A surface of exposed leucines, isoleucines and methionines, broken by charged side chains and bordered by a strand, asks a binder to cover hydrocarbon without stranding polar groups. Such a site was presented to a 121-residue nanobody by a STAS/SEC14 domain-containing protein from Hyphobacterium. All structures and binding effects were computed, not measured.

Target sequence: MPCTIRYLPEHNVFEMRTHGKMTVDEIAAYIPDCMARPEWNEDSQILGIASADADFSDFTIQGYSDVLIPAMVQARAGKYKGLKEAILVEKDLDLAIIKLFEMMATSGPDLKCCVFRDRDEAIAWLTSGD

Starting nanobody: QVQLVESGGGLVQAGGSLRLSCAASGYTSSIFTMGWFRQAPGKEREGVAAMATNIDYTLYADSVKGRFTISRDKGKNTVYLQMDSLKPEDTATYYCAASDERSRMFFGFQWGQGTQVTVSS

Modelled complex:
């Protein structure tokens, strides 16, 4: 199973955990999959987890710019403008890869999205009023 | 105060070479990534080349692979872009960008004022 979604009701957070080799299109599709869950509401937030075995080798700059970033922007349309997404990475290589793709993207929208190495910090940020 | 200073731009004939430099100062922590993007009038900005400085990992736009090389000074926050086999379509303002531990927000880069590269036919 390349990605699992579970709801954390105590925080109103949807946890998306990825494993193994993933494509940009697959990751982009999990955002609306979370939003289609019956527990989803306008105050829900997303915790995305890149597990230690996550493999981004099939990601391209064009896919990141033309597919993933627009999906993140679209998810924040309308009443979901305040949607936060925390990205938890379990290895330093993935932190570096995320920052590289951000730098190479053709656009830089103002997204409420942050990268973390610590789960408790990620949850705290997601549940803050900021 | 964080600053990025680009240099090395100019006018060059097609087929020629230029080397851009970017020096970062005012950072109190290690810089994790440095790189270059470019923008020509009337066009969207384009990421050119970037590197993760702590693990020697690089990424290039397809349009520059084999012609451009990103590199850095070990022990310094300075990155270079060696641009060979330049084409008129490489004409743009080139911007250096950097991120560090404080750049947790997506697209929270620091970037400089840019340096002009003009390639004549």
């Amino acid at each position: 199973m390349p990605c699992t979604i579970r709801y954390l009701p105590e925080h109103n957070v949807f946890e998306m955990r990825t494993h193994g080799k993933m494509t940009v299109d697959e990751i982009a599709a999990y955002i609306p999959d979370c939003m289609a869950r019956p527990e989803w509401n306008e105050d829900s937030q997303i915790l995305g987890i890149a597990s230690a075995d996550a493999d981004f080798s099939d990601f391209t700059i064009q896919g990141y710019s033309d597919v993933l970033i627009p999906a993140m922007v679209q998810a924040r349309a309308g009443k979901y403008k305040g949607l936060k997404e925390a990205i938890l990475v379990e290895k330093d290589l993935d932190l570096a890869i995320i920052k590289l793709f951000e730098m190479m993207a053709t656009s830089g929208p103002d997204l409420k999205c942050c990268v973390f190495r610590d789960r408790d910090e990620a949850i705290a940020w997601l549940t803050s009023g900021d | 105060q964080v600053q990025l200073v680009e240099s090395g731009g100019g006018l060059v004939q097609a087929g020629g070479s230029l080397r851009l430099s970017c020096a970062a100062s005012g950072y109190t922590s290690s810089i994790f990534t440095m790189g270059w993007f470019r923008q020509a009038p009337g066009k969207e900005r384009e990421g050119v080349a970037a590197m993760a400085t702590n693990i020697d990992y690089t990424l290039y736009a397809d349009s520059v692979k084999g012609r451009f090389t990103i590199s850095r000074d070990k022990g310094k926050n300075t990155v270079y872009l060696q641009m060979d086999s330049l084409k008129p379509e490489d004409t743009a303002t080139y911007y250096c960008a950097a991120s560090d531990e404080r750049s947790r927000m997506f697209f929270g880069f620091q970037w400089g004022q840019g340096t002009q590269v003009t390639v004549s036919s």

Numbering runs sequentially along each chain, without an antibody scheme. Every edit was in the binder.

The first candidate carried asparagine in place of Met105, in CDR3, and the verdict was a predicted loss. Methionine had rested against target Cys114, with a backbone hydrogen bond to target Lys99. Asparagine only grazed these residues, and binder Phe107 lost its backbone hydrogen bond to target Glu102. A short polar amide probably suited this spot less than a flexible hydrophobic chain.

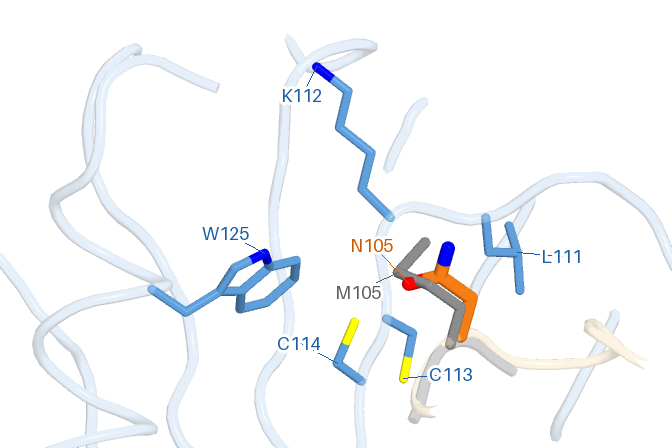
Asparagine (orange) in place of Met105 (gray), with target residues including Cys113 and Cys114 (blue). In every panel, a dashed line is a polar contact in that particular model; some don't hold up in repeat predictions, and the text doesn't count them.

With valine in place of Ala97, at the base of CDR3, predicted binding went down. Both side chains touched target Met103, so the added bulk found no new partner, while binder Leu59 lost contact with target Ile61. The position may have had little room for branching.

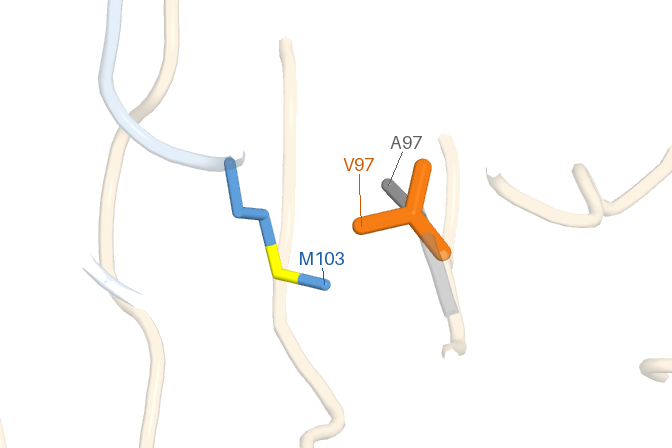
Valine in place of Ala97, beside target Met103.

When the binder carried asparagine in place of Thr33 (CDR1) and isoleucine in place of Tyr57 (CDR2), its expected affinity fell sharply. Threonine had contacted target Lys99 and Leu100, and tyrosine had covered target Ile97 and Leu100. No reliable complex emerged, and the two edits' effects could not be separated.

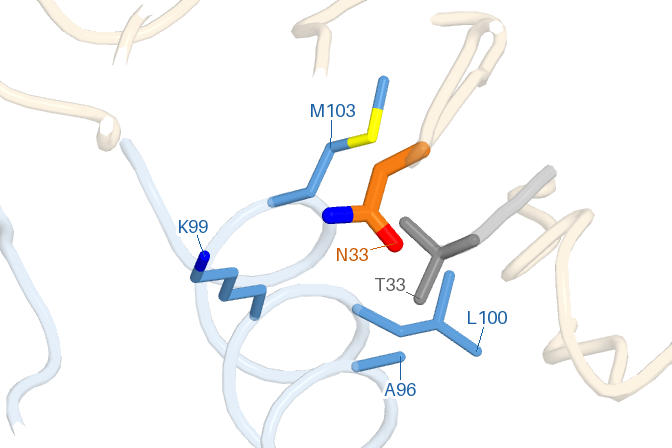
Asparagine in place of Thr33, near target Ala96, Lys99, Leu100 and Met103.

The modelled effect of isoleucine in place of Met34 (CDR1) and aspartate in place of Ser99 (CDR3) was positive. Serine had only brushed target Lys99, whereas aspartate formed a salt bridge with it. Binder Phe32 also reached that lysine, although binder Ser103 and Met105 lost their backbone hydrogen bonds to it. Residue 34 scarcely met target Met103 in either form, making charge pairing the likelier, though unisolated, cause. Both edits were carried forward.

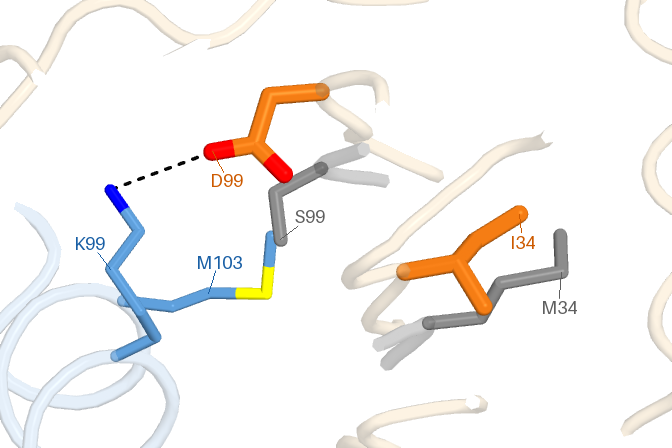
Aspartate in place of Ser99 and isoleucine in place of Met34, with target Lys99 and Met103.

In the candidate with glycine in place of Arg104 (CDR3), computed binding was weaker than in the running best. The backbone hydrogen bond with target Val115 survived, but the salt bridge to target Glu121 and contacts with target Cys114 and Phe116 vanished with the side chain. Glycine may also have loosened the loop.

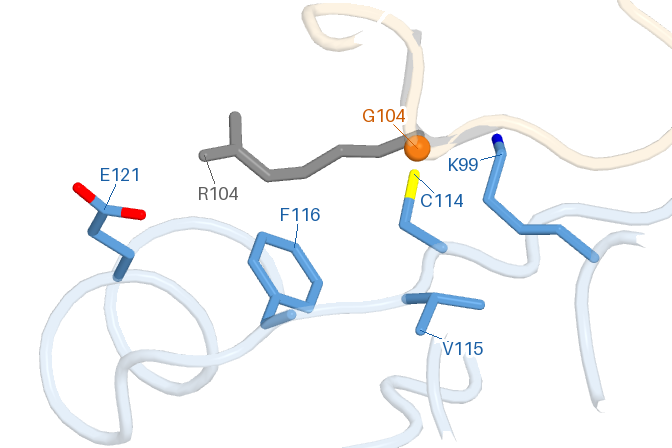
Glycine in place of Arg104, near target Cys114, Val115, Phe116 and Glu121.

Against the running best, glutamine in place of Ala52 (CDR2) lost heavily on predicted affinity. Alanine had fitted against target Ala96 and Leu100. Glutamine added a hydrogen bond to the former's backbone but left the latter, and binder Phe32, Phe37 and Ile55 also shed contacts. The longer side chain plausibly disturbed a close fit.

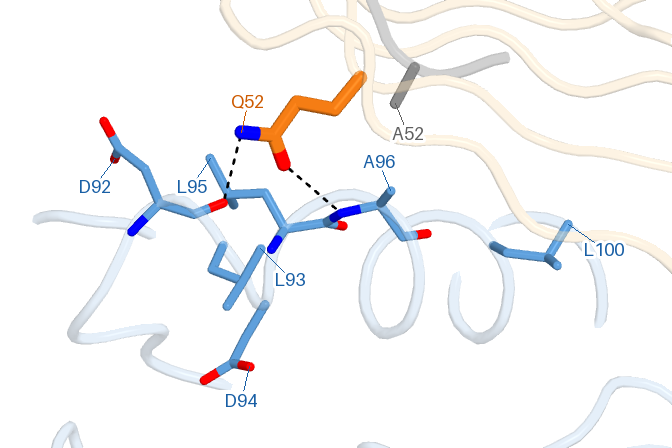
Glutamine in place of Ala52, near target Ala96 and Leu100.

For proline in place of Ala97, the verdict was a large predicted loss. Alanine now made only glancing contact with target Met103, and the candidate could not be placed reliably on the target. Proline lacks a backbone amide hydrogen and may have distorted the base of CDR3, where valine had also been unfavorable.

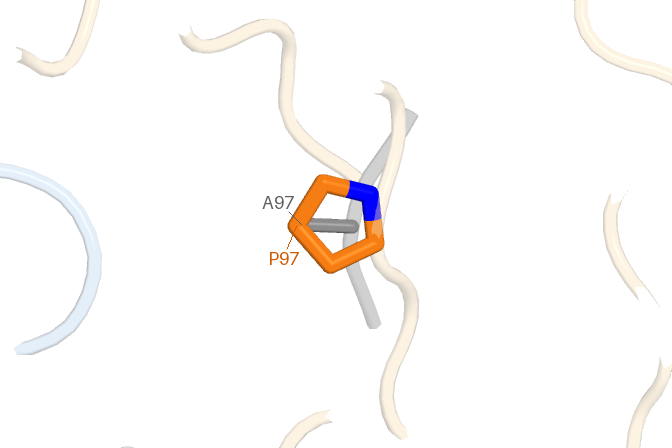
Proline in place of Ala97, with no target residue close enough to show.

With glycine in place of Phe32 (CDR1) and aspartate in place of Ile55 (CDR2), modelled binding dropped steeply. The ring had lain against target Leu95 and Lys99, and isoleucine against target Leu93 and Ala96. No credible binding geometry remained. Removing the ring, setting a charge against hydrocarbon, or both could have been responsible.

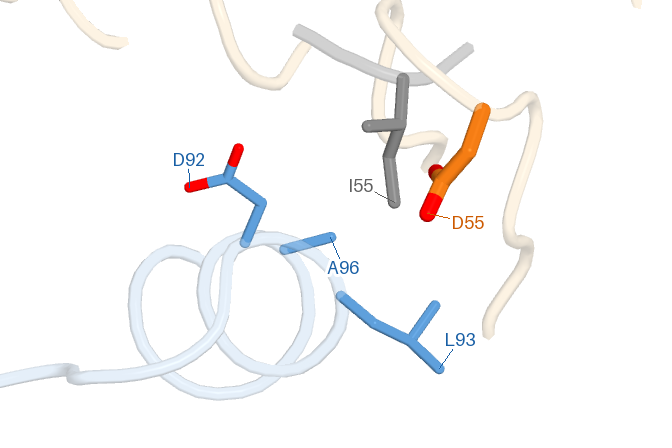
Aspartate in place of Ile55, near target Asp92, Leu93 and Ala96.

When the binder carried leucine in place of Phe106 (CDR3), its predicted affinity fell. Leucine kept the backbone hydrogen bond with target Cys113 and contacts with target Ile98 and Glu102, and added target Val115. It no longer reached target Met72 or Ile87, suggesting that it filled this pocket less fully.

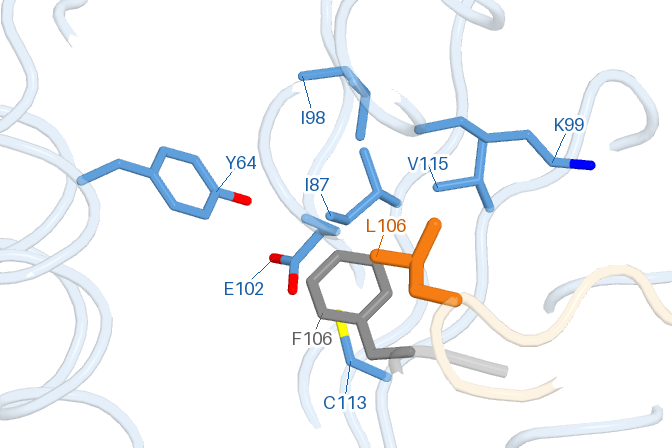
Leucine in place of Phe106, among target Ile87, Ile98, Glu102, Cys113 and Val115.

The combined effect of lysine in place of Glu101, proline in place of Ser103 and tyrosine in place of Phe109, all in CDR3, was predicted to be positive. Residue 101 had no steady partner before or after. Proline met target Phe116, whereas serine had merely skimmed target Lys99. Tyrosine kept target Met103 but not Glu102, and binder Arg104 lost its packing and salt bridge. These contacts did not readily explain the gain or single out an edit. All three were retained.

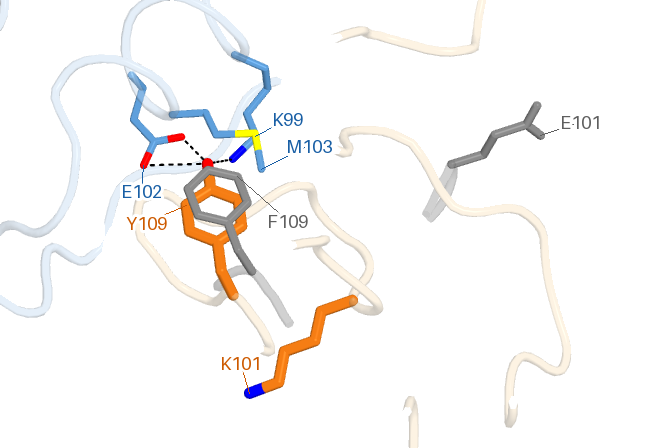
Tyrosine in place of Phe109 and lysine in place of Glu101, with target Lys99, Glu102 and Met103.

In the candidate with arginine in place of Phe32, asparagine in place of Arg104 and arginine in place of Phe106, modelled binding was far weaker. Residue 32 exchanged its cover of target Leu95, Ala96 and Lys99 for a positive charge beside that lysine. Asn104 hydrogen-bonded to target Glu121, and residue 106 moved from target Glu102 to Cys114 and Trp125. Charge repulsion was a plausible contributor, though not tested alone.

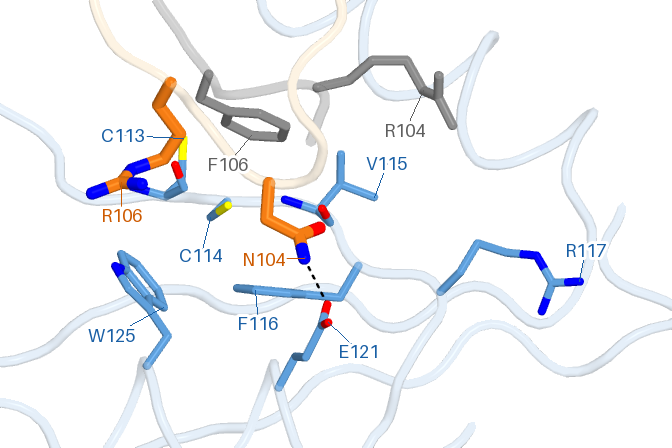
Arginine in place of Phe106 and asparagine in place of Arg104, near target Cys114, Glu121 and Trp125, with the old binder overlaid on the new pose.

Against the running best, tyrosine in place of Asp99 with isoleucine in place of Phe107 (CDR3) lost by a wide margin on computed affinity. Aspartate had been only loosely touching target Lys99, while phenylalanine had leaned on target Ser107 and Gly108. Without a dependable pose, the cause stayed unresolved.

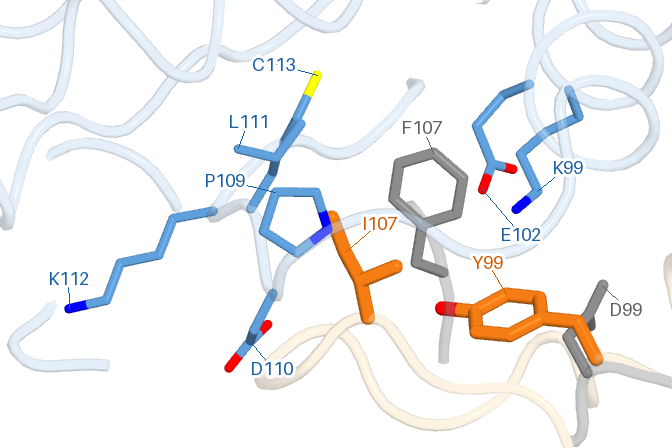
Isoleucine in place of Phe107 and tyrosine in place of Asp99, overlaid on the earlier pose near target Lys99, Glu102 and Pro109.

For methionine in place of Ile55, valine in place of Leu59 (CDR2) and serine in place of Asp99, the predicted verdict was a heavy loss. Isoleucine had touched target Asp92 and Leu93, and leucine had nestled among target Ile61, Leu100, Phe101 and Met104. Valine may have been too short for that cluster, but no trustworthy complex was obtained and any of the edits could have contributed.

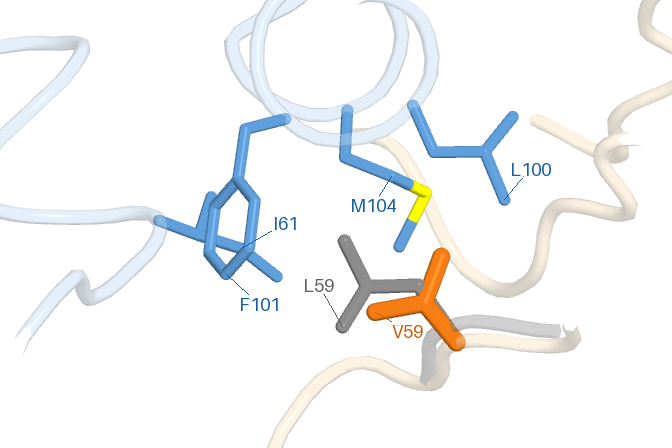
Valine in place of Leu59, overlaid on the earlier pose among target Ile61, Leu100, Phe101 and Met104.

With tyrosine in place of Phe32, expected binding went down. The ring still covered target Leu95, Ala96 and Lys99, and hydrogen bonds formed to the target backbone at Asp92 and Ala96, while binder Ile55 parted from target Asp92. The contacts offered no clear explanation, although removing water from the hydroxyl may have cost more than its bonds repaid.

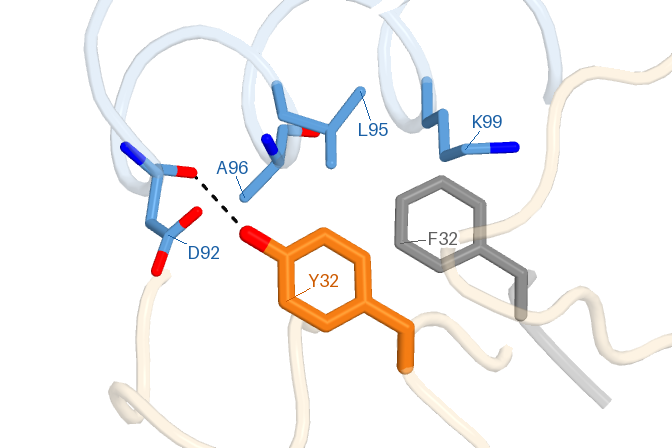
Tyrosine in place of Phe32, near target Asp92, Leu95, Ala96 and Lys99.

When the binder carried proline in place of Ala50 (CDR2), its modelled affinity fell. Proline added target Leu100 and Met103 to the existing contact with target Met104, but binder Leu59 lost target Ile61. The ring's bulk or rigidity may have unsettled neighboring packing.

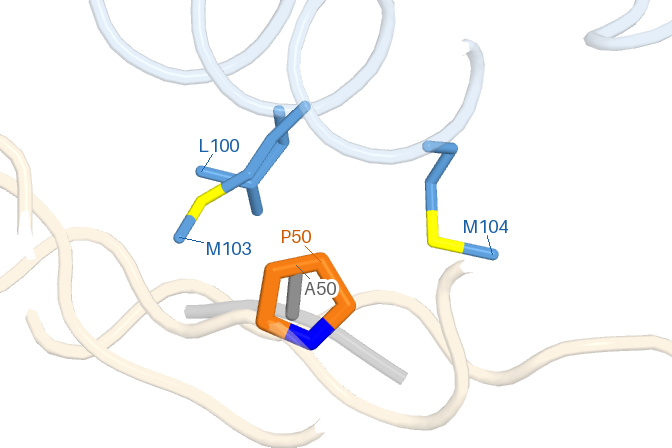
Proline in place of Ala50, facing target Leu100, Met103 and Met104.

The effect of glycine in place of Ala50 on predicted binding was positive. Unlike alanine, glycine hardly touched target Met104, which now met binder framework residue Phe37. Backbone hydrogen bonds also formed from binder Pro103 to target Val115 and from binder Arg104 to target Lys99. Together with the proline result, this suggested that free space let the target helix seat better. The edit was kept.

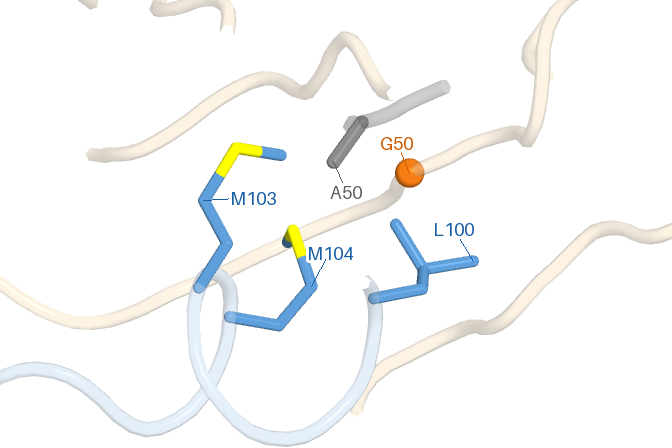
Glycine in place of Ala50, facing target Leu100, Met103 and Met104.

In the candidate with histidine in place of Phe106, computed binding was about as strong as in the running best. Phenylalanine had contacted target Ile69, Met72, Glu102, Leu111 and Cys113, whereas histidine held no stable contact. A new salt bridge between binder Lys101 and target Asp92 may have compensated, but the tie was largely unexplained. Phenylalanine stayed.

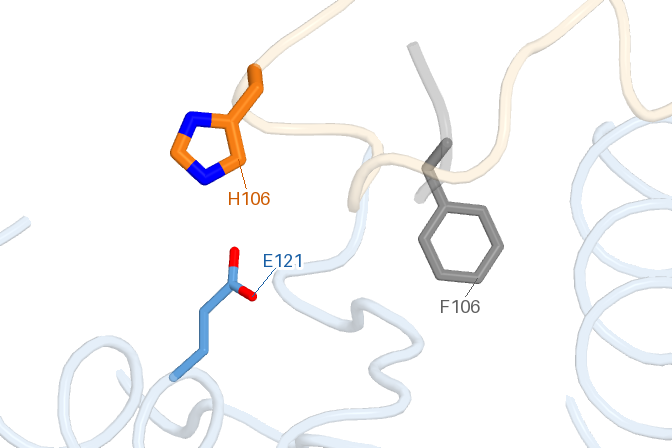
Histidine in place of Phe106, with target Glu121 and the old binder overlaid on the new pose.

Against the running best, the candidate with phenylalanine in place of Tyr57, methionine in place of Asp99 and valine in place of Met105 lost on predicted affinity. Residue 57 kept its contacts and added target Leu93. Residue 99 traded its salt bridge for packing against target Lys99 and Met103. Met105 had by now settled among target Ile87, Ile98 and Val115, its backbone bonded to target Cys113, and valine preserved none of this. Either loss could have mattered.

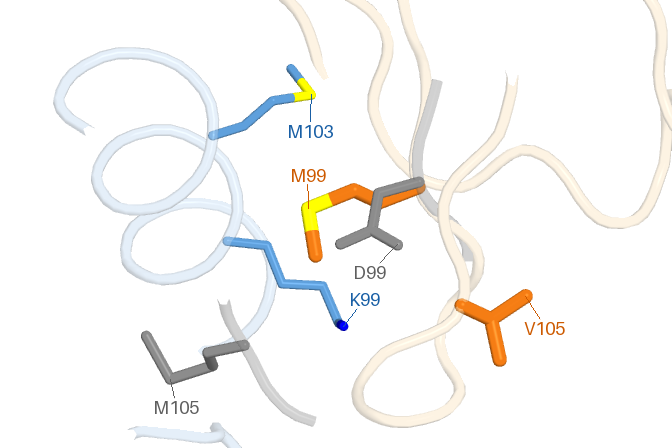
Valine in place of Met105 and methionine in place of Asp99, with target Lys99 and Met103 and the old binder overlaid on the new pose.

The best design overall combined Ile34, Gly50, Asp99, Lys101, Pro103 and Tyr109. It was predicted to bind far better than the starting nanobody, through a confidently modelled interface.

Final sequence: QVQLVESGGGLVQAGGSLRLSCAASGYTSSIFTIGWFRQAPGKEREGVAGMATNIDYTLYADSVKGRFTISRDKGKNTVYLQMDSLKPEDTATYYCAADDKRPRMFFGYQWGQGTQVTVSS

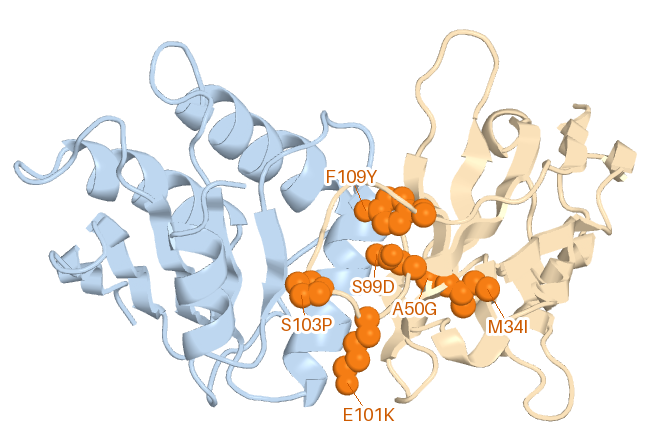
The final complex, with the target pale blue, the binder pale orange and side chains differing from the start as orange spheres.

The predictions favored hydrophobic cover of the target's helical face from Leu93 to Met104, supplied by binder Phe32, Phe37, Ile55, Tyr57 and Leu59 alongside Thr33. They preferred small residues at binder positions 50, 52 and 97 and, on evidence from combined edits, aspartate opposite target Lys99. In CDR3, Pro103 and Met105 paired their backbones with the target strand, while Met105 and Phe106 filled the adjoining nonpolar surface, although histidine was tolerated at 106 in the final background. They disfavored proline at 50 or 97, added bulk at 52 or 97, a short polar residue at 105 and every tested replacement of Phe32. Extra contacts or hydrogen bonds alone did not ensure better predicted binding.